# Mutating a minibinder against a DUF6378 domain-containing protein

Target, a DUF6378 domain-containing protein: MSQDILEEAAEILNGDRREAYGGVKQSFSNLSRMWTLILGHDVTPSQVCLCMIGLKITREINCHKRDNLVDLAGYSKLLSMLEGDEDIPHVGPATTEDRNT

Starting minibinder: MSRFALMMRLAERQLAGDPLVDADEIYKVAAEIISERTGVPVAEVAAEFRRLFPGGSPDEAFDAAREYLRRQ

Folding the sequences together gives this model.
Amino acid sequence: MSQDILEEAAEILNGDRREAYGGVKQSFSNLSRMWTLILGHDVTPSQVCLCMIGLKITREINCHKRDNLVDLAGYSKLLSMLEGDEDIPHVGPATTEDRNT
Amino acid sequence: MSRFALMMRLAERQLAGDPLVDADEIYKVAAEIISERTGVPVAEVAAEFRRLFPGGSPDEAFDAAREYLRRQ
Repeated sequence: MSQDILEEAAEILNGDRREAYGGVKQSFSNLSRMWTLILGHDVTPSQVCLCMIGLKITREINCHKRDNLVDLAGYSKLLSMLEGDEDIPHVGPATTEDRNT
Repeated sequence: MSRFALMMRLAERQLAGDPLVDADEIYKVAAEIISERTGVPVAEVAAEFRRLFPGGSPDEAFDAAREYLRRQ
């Protein structure tokens, strides 16, 4: 039975890597510090994630692959984690509470 | 290796489940980056990193690279 891309992205994120959420923050911190050394300009962990999103968009424009969309969904969740968002329990239809960001 | 290729290689290895977290490896990669930026041979950069910050943590490796650049 096939999964949709949101379920597949969630499985990749929720495996052993989700249990190491602090480890995800630390590894993206290491990566952004490496990128800072390479570029000579401060780069944050969230900026690294945004660049990876941009790369996947470019690859999808060149040739559609389902895995690009799975990755984009996964990167969106990772960005939320890096920004410090809290998971909000879903209790009904979507609300408008985040319209100003 | 170009700067872009190195940036992407590090990011892609992390997403494949092999993030750069080992301090000795971080010292080595940081020395390679600084060597390319400064033209100093990598072995000389690596030796100076360990002289500046001989510890075994990722933070010390990054501190060594920052201090090296500050002195340039």

The structures and binding effects described here are plausible, but all were computed and none was measured.

## A11->I/I33->V

The mutant A11->I/I33->V was predicted to boost binding over the starting design. In binder helix 1, A11 had only grazed target L31, W35 and M52. Isoleucine nestled against them and also reached target C51 and L55. In helix 2, the smaller V33 still met target L37 and I38. Better filling of the hydrophobic patch beside position 11 was the likelier cause, although neither mutation was tested alone. This mutant became the parent.

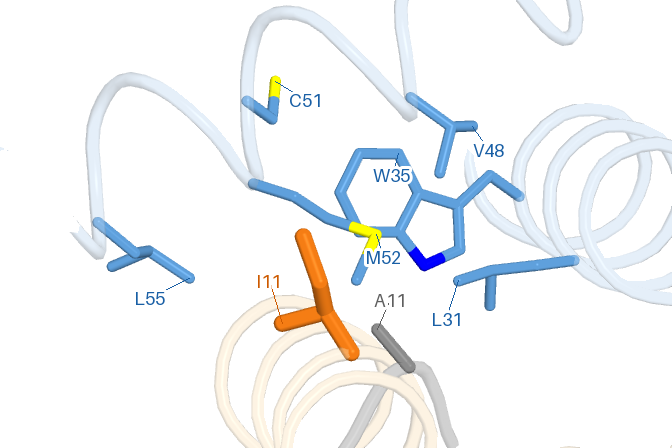
A11->I among target L31, W35, M52 and L55, with the old side chain gray, the new one orange and target residues blue. Dashes in these pictures mark polar contacts in a single prediction; some don't hold up in repeat predictions, and the text doesn't count them.

## L10->V/D59->S

L10->V/D59->S was predicted to diminish binding sharply. Shortening L10 in helix 1 preserved its contact with target M34 but gave up L31. In helix 4, the salt bridge from D59 to target R33 became a hydrogen bond from a neutral serine. Binder M7 also lost its backbone hydrogen bond to target W35. Reduced nonpolar contact and the missing charge pair may both have mattered, and the parent was kept.

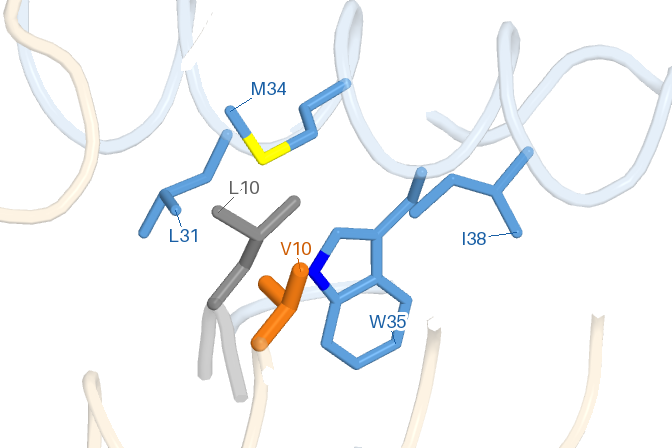
L10->V beside target L31, M34, W35 and I38.

## L10->M/V21->A/F62->I

A large drop in binding was predicted for L10->M/V21->A/F62->I. In the parent, L10 lay against target L31 and M34, the loop residue V21 against S27, and F62 of helix 4 across N30, R33, M34 and L37. The mutant could not be placed reliably on the target, so its contacts were unknown. Trading a broad aromatic ring for a branched side chain was one possible cause.

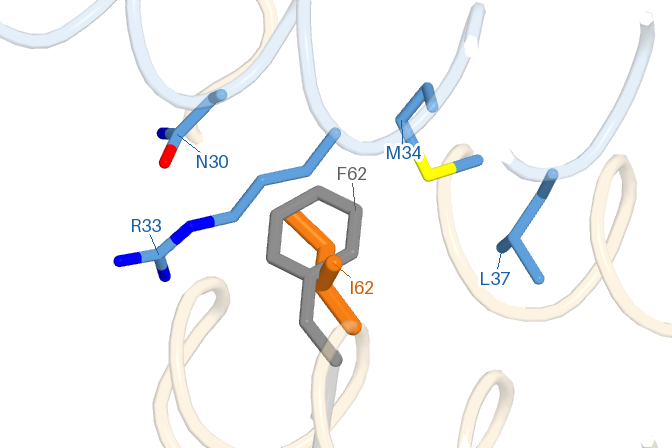
F62->I with target N30, R33, M34 and L37.

## M8->Y/L10->A

The helix 1 pair M8->Y/L10->A was predicted to diminish binding severely. M8 had rested on target L55, and L10 on L31 and M34. No dependable model of the complex emerged. Alanine removes most of leucine's nonpolar surface, while tyrosine is bulkier and stiffer than methionine, so either mutation could have spoiled the fit.

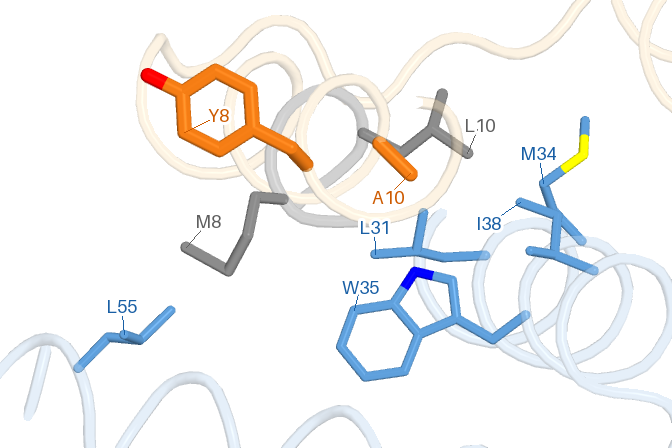
M8->Y/L10->A near target L31, M34 and L55.

## Q14->H/V29->Y/V33->Y

With Q14->H/V29->Y/V33->Y, predicted binding fell far below the parent's. Q14 in helix 1 had hydrogen-bonded to target S27 and touched S27, F28, L31 and M52, of which histidine retained only F28 and M52. In helix 2, the tyrosines kept the valines' partners, target M34, L37 and I38, and Y33 added a hydrogen bond to the I38 backbone. That bond evidently did not compensate for the thinner contact at position 14 or for possible crowding by the rings.

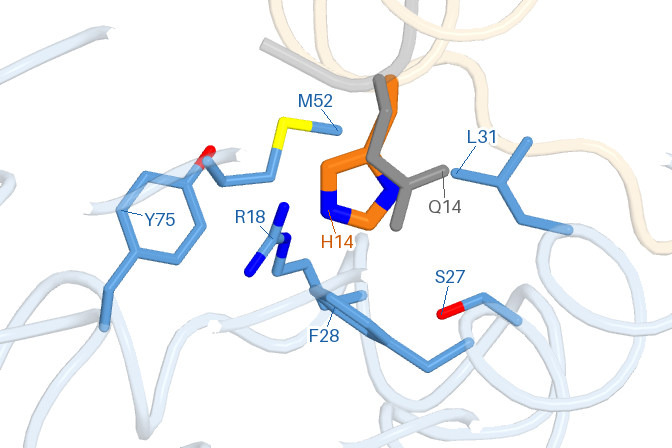
Q14->H near target S27, F28, L31 and M52.

## Q14->F/L15->E/V21->Y

Q14->F/L15->E/V21->Y was predicted to boost binding. F14 gave up the hydrogen bond to target S27 but covered S27, F28, L31 and M52, a largely nonpolar surface suited to a phenyl ring. Next to it, L15 had touched target M52, L55 and Y75. Glutamate kept M52 and formed salt bridges with the positively charged target K56 and R59. In the loop, Y21 lay against target N30 and R33, where valine had met S27. Binder R66 also gained a salt bridge to target D42.

Credit could not be divided among the mutations, and all were carried into the new parent. The backbone hydrogen bond from binder M7 to target W35 disappeared here too, suggesting that it was dispensable.

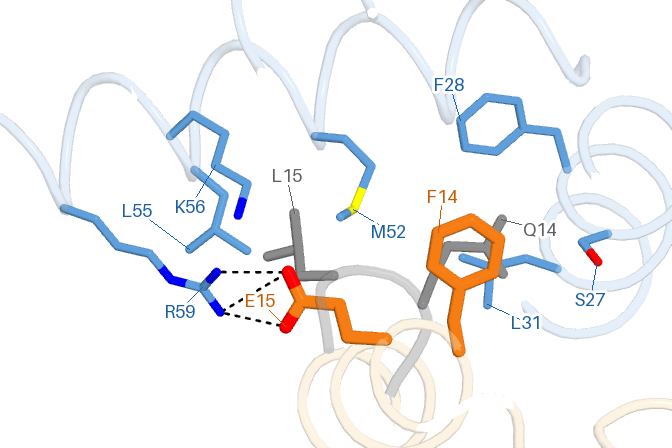
Q14->F/L15->E with target S27, F28, L31, M52, K56 and R59.

## I26->S/R66->G

For I26->S/R66->G, the prediction was greatly diminished binding. I26 in helix 2 had leaned on target M34, which the small, polar serine scarcely reached. In helix 4, glycine abolished the salt bridge from R66 to target D42 and may also have loosened the helix. New backbone hydrogen bonds from the binder loop to target S27 and N30 apparently could not offset these losses.

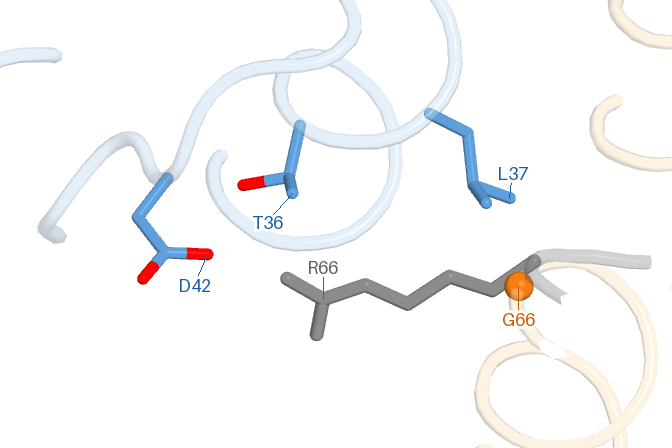
R66->G near target T36, L37 and D42.

## L10->H/E25->L/F62->I

L10->H/E25->L/F62->I was predicted to diminish binding drastically. In this parent, L10 touched target M34, E25 in helix 2 only brushed it, and F62 covered target R33 and L37. The mutant's placement was too uncertain to interpret. Putting a polar histidine beside methionine and removing the ring at position 62 were both plausible liabilities.

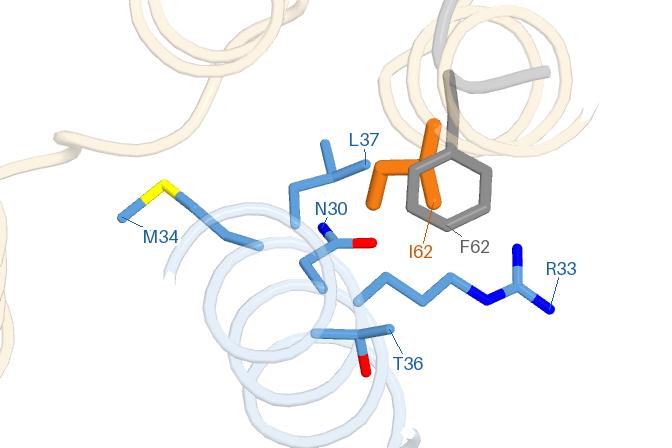
F62->I beside target R33, M34 and L37.

## F14->A/E15->L/F62->V

Binding was predicted to diminish steeply with F14->A/E15->L/F62->V, and again the complex could not be modelled with confidence. The mutations removed the F14 ring from target S27, F28, L31 and M52, the E15 charge from K56 and R59, and the F62 ring from R33 and L37. Leucine had occupied position 15 in earlier parents, so the loss of both aromatic side chains probably contributed.

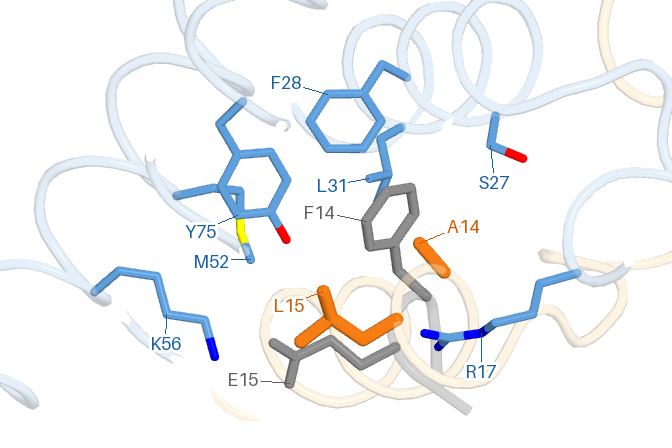
F14->A/E15->L near target F28, L31, M52 and K56.

## M8->L/F62->V

M8->L/F62->V brought a large predicted loss of binding. M8 had been only marginally in contact with target L55, and leucine found no lasting partner. V62 still met target R33 but no longer reached L37. Since position 8 had contributed little to this parent's interface, the smaller side chain at 62 was the more likely cause.

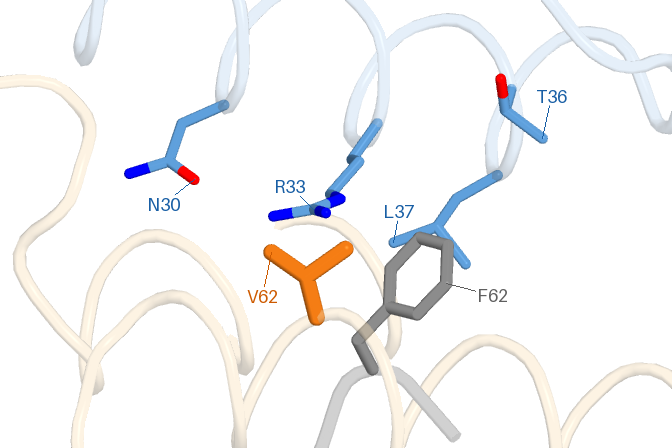
F62->V with target N30, R33, T36 and L37.

## L10->Y/F14->A/R66->P

The mutant L10->Y/F14->A/R66->P was predicted to diminish binding heavily. Y10 touched target M34, as leucine had. A14 kept target F28 and L31 but lost S27 and M52. P66 lay against target L37 and could not replace arginine's salt bridge to D42, while binder F62 lost its own contact with L37. Proline lacks a backbone amide hydrogen and may have distorted helix 4, adding to the cost of the missing ring and charge.

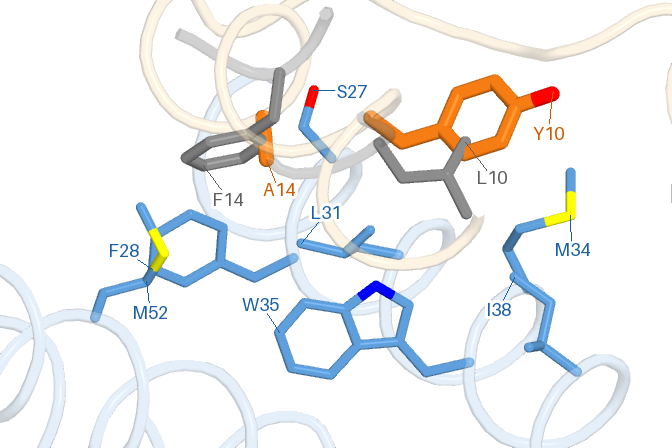
L10->Y/F14->A near target S27, F28, L31, M34 and M52.

## L10->I/E15->F

L10->I/E15->F was predicted to leave binding much weaker than the parent's. I10 added target L31 to the existing contact with M34. F15 stayed against target M52 but, being uncharged, lost the salt bridges to K56 and R59. That loss offered the simplest explanation, though isoleucine, which branches close to the backbone, may also have suited helix 1 less well than leucine.

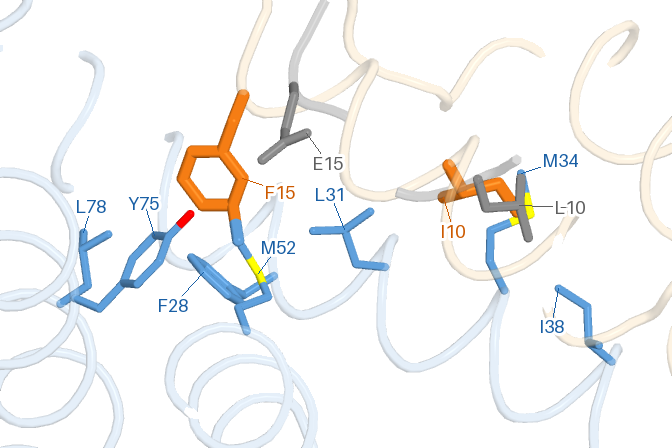
L10->I/E15->F with target L31, M34, M52 and Y75.

## F62->I/L69->A

In helix 4, F62->I/L69->A was predicted to diminish binding substantially. I62 kept target R33 but exchanged L37 for M34, and A69 hardly reached target L37, on which leucine had rested. Binder Y21 also came away from target N30. Both mutations withdrew nonpolar surface from target L37, suggesting that covering this residue mattered.

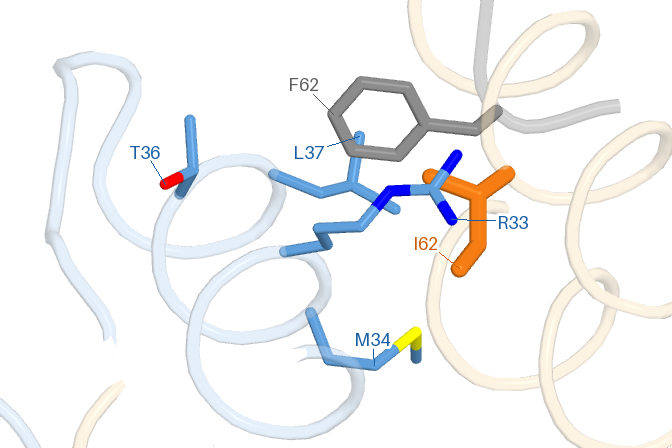
F62->I next to target R33, M34, T36 and L37.

## F62->M/A65->I

A steep decline in binding was predicted for F62->M/A65->I. Methionine retained both of the ring's partners, target R33 and L37. Farther along helix 4, I65 pressed on target L37, which alanine had only skimmed, while binder L69 lost it. These modest contact changes did not explain so large an effect. A flexible methionine may have replaced the flat ring poorly, or I65 may have crowded its neighbors.

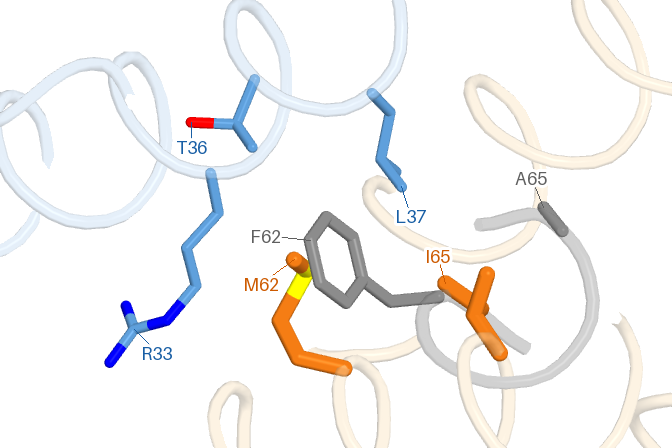
F62->M/A65->I against target R33, T36 and L37.

## R3->P/G56->K

R3->P/G56->K was predicted to boost binding. Near the start of helix 1, R3 had lain against target I38, which proline barely reached. Binder position 56, in a loop, had no stable target contact as either glycine or lysine. Elsewhere, binder L20 gained target S27 and R66 gained L37, while E15 lost M52.

The mutated residues' contacts did not account for the improvement. Proline is often tolerated in the first turn of a helix, and an indirect effect on the binder's shape was possible. Both mutations passed into the new parent.

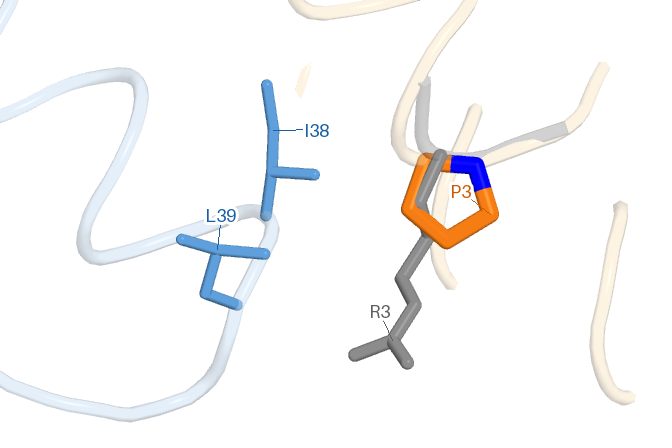
R3->P near target I38 and L39.

## M7->A/L69->M

Predicted binding was diminished by M7->A/L69->M. From helix 1, M7 had spanned target W35, I38 and L39, whereas alanine reached only W35. M69 preserved leucine's contact with target L37. The uncovered hydrophobic surface near position 7 was the likelier cause, despite contacts regained between binder L10 and target L31 and between binder E15 and target M52.

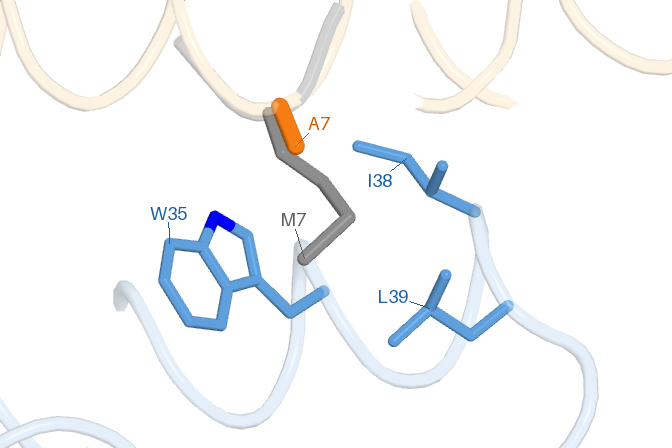
M7->A beside target W35, I38 and L39.

## P3->V/V29->Y/F62->E

P3->V/V29->Y/F62->E was predicted to diminish binding severely, and no trustworthy arrangement of the complex was found. In the parent, P3 was at the edge of target I38, V29 sat against M34 and I38, and F62 covered R33, T36 and L37. Glutamate might in principle pair with target R33, but it would be a poor cover for L37. Tyrosine at 29 may also have been too bulky.

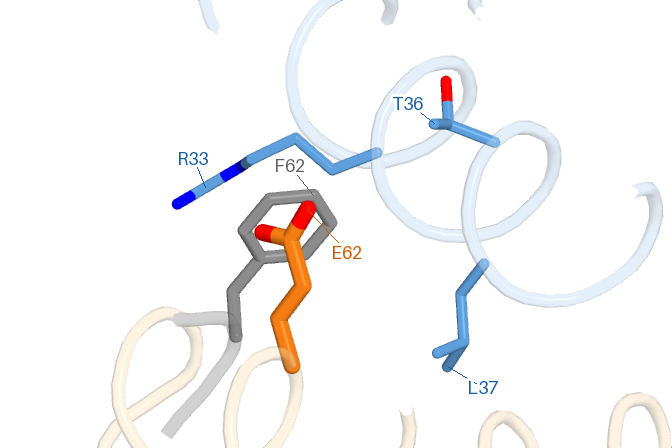
F62->E with target R33, T36 and L37.

## P3->E/Y21->F

For P3->E/Y21->F, diminished binding was predicted. E3 made firmer contact with target I38 than proline had. Y21 had touched target N30, R33 and M34 and hydrogen-bonded to R33, but phenylalanine, lacking the hydroxyl, retained only N30. Neighboring binder L20 lost target S27 and L31. The hydroxyl may therefore have helped seat the loop, although a cost from replacing P3 could not be excluded.

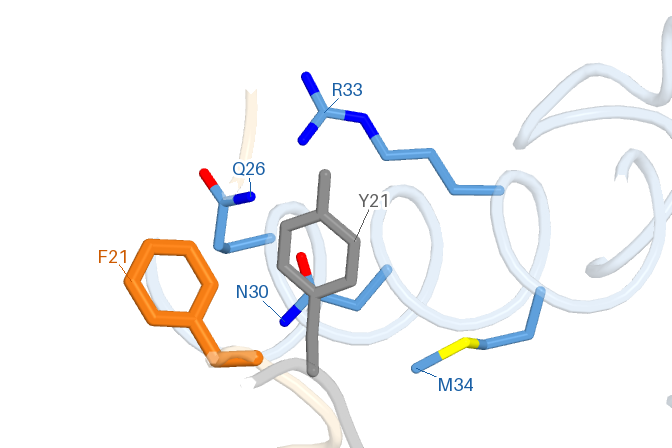
Y21->F near target N30, R33 and M34.

## V29->F/D59->Y

V29->F/D59->Y was predicted to diminish binding greatly. F29 met the same target M34 and I38 as valine, so its extra bulk brought no new partner. Y59 lay against target R33 and hydrogen-bonded to target Q26, but the salt bridge was gone. Binder Y21 also lost its hydrogen bond to target R33. As with serine at 59, a neutral hydrogen bond seemed an inadequate substitute for the charge pair, though crowding at 29 may have contributed.

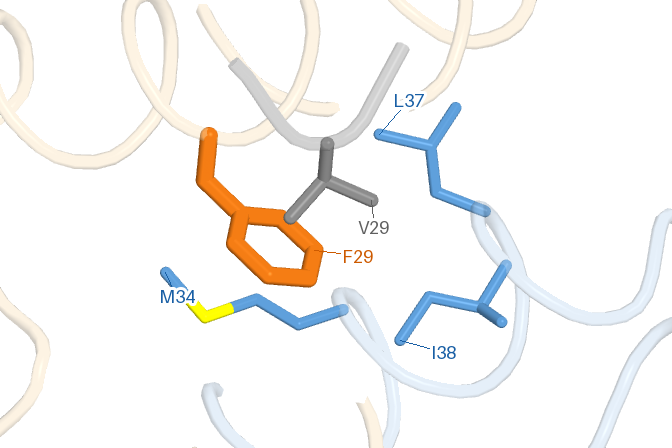
V29->F beside target M34, L37 and I38.

## The final design and what the predictions favored

The best design was the parent produced by R3->P/G56->K. It carried R3->P/A11->I/Q14->F/L15->E/V21->Y/I33->V/G56->K relative to the start, had a confidently modelled interface, and was predicted to bind far better than the starting design.

Final minibinder: MSPFALMMRLIERFEAGDPLYDADEIYKVAAEVISERTGVPVAEVAAEFRRLFPGKSPDEAFDAAREYLRRQ

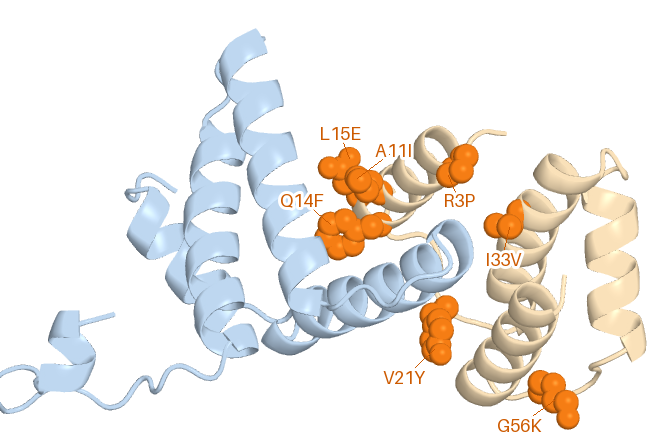
The whole final complex, with the target pale blue, the binder pale orange and side chains that differ from the start as orange spheres.

The predictions favored broad nonpolar coverage of the target's helices. In binder helix 1, this meant a long side chain at M7 for target W35, I38 and L39, a branched one at I11 for W35, M52 and L55, and an aromatic ring at F14 for F28, L31 and M52. In helix 2, the aliphatic I26, V29 and V33 covered target M34 and I38. In helix 4, F62 and L69 covered target L37, with the small A65 between them.

They also favored complementary polar groups around that surface: an acid at binder 15 for target K56 and R59, an acid at binder 59 for target R33, arginine at binder 66 for target D42, and tyrosine at binder 21 for a hydrogen bond to target R33.

Because mutations always came in groups, the evidence for any single position was indirect. Even so, every mutant that replaced binder L10 or F62 was predicted to bind far more weakly. The predictions also argued against aromatic bulk at binder 29, alanine at 7, 14 or 69, and giving up the salt bridges at 15, 59 and 66.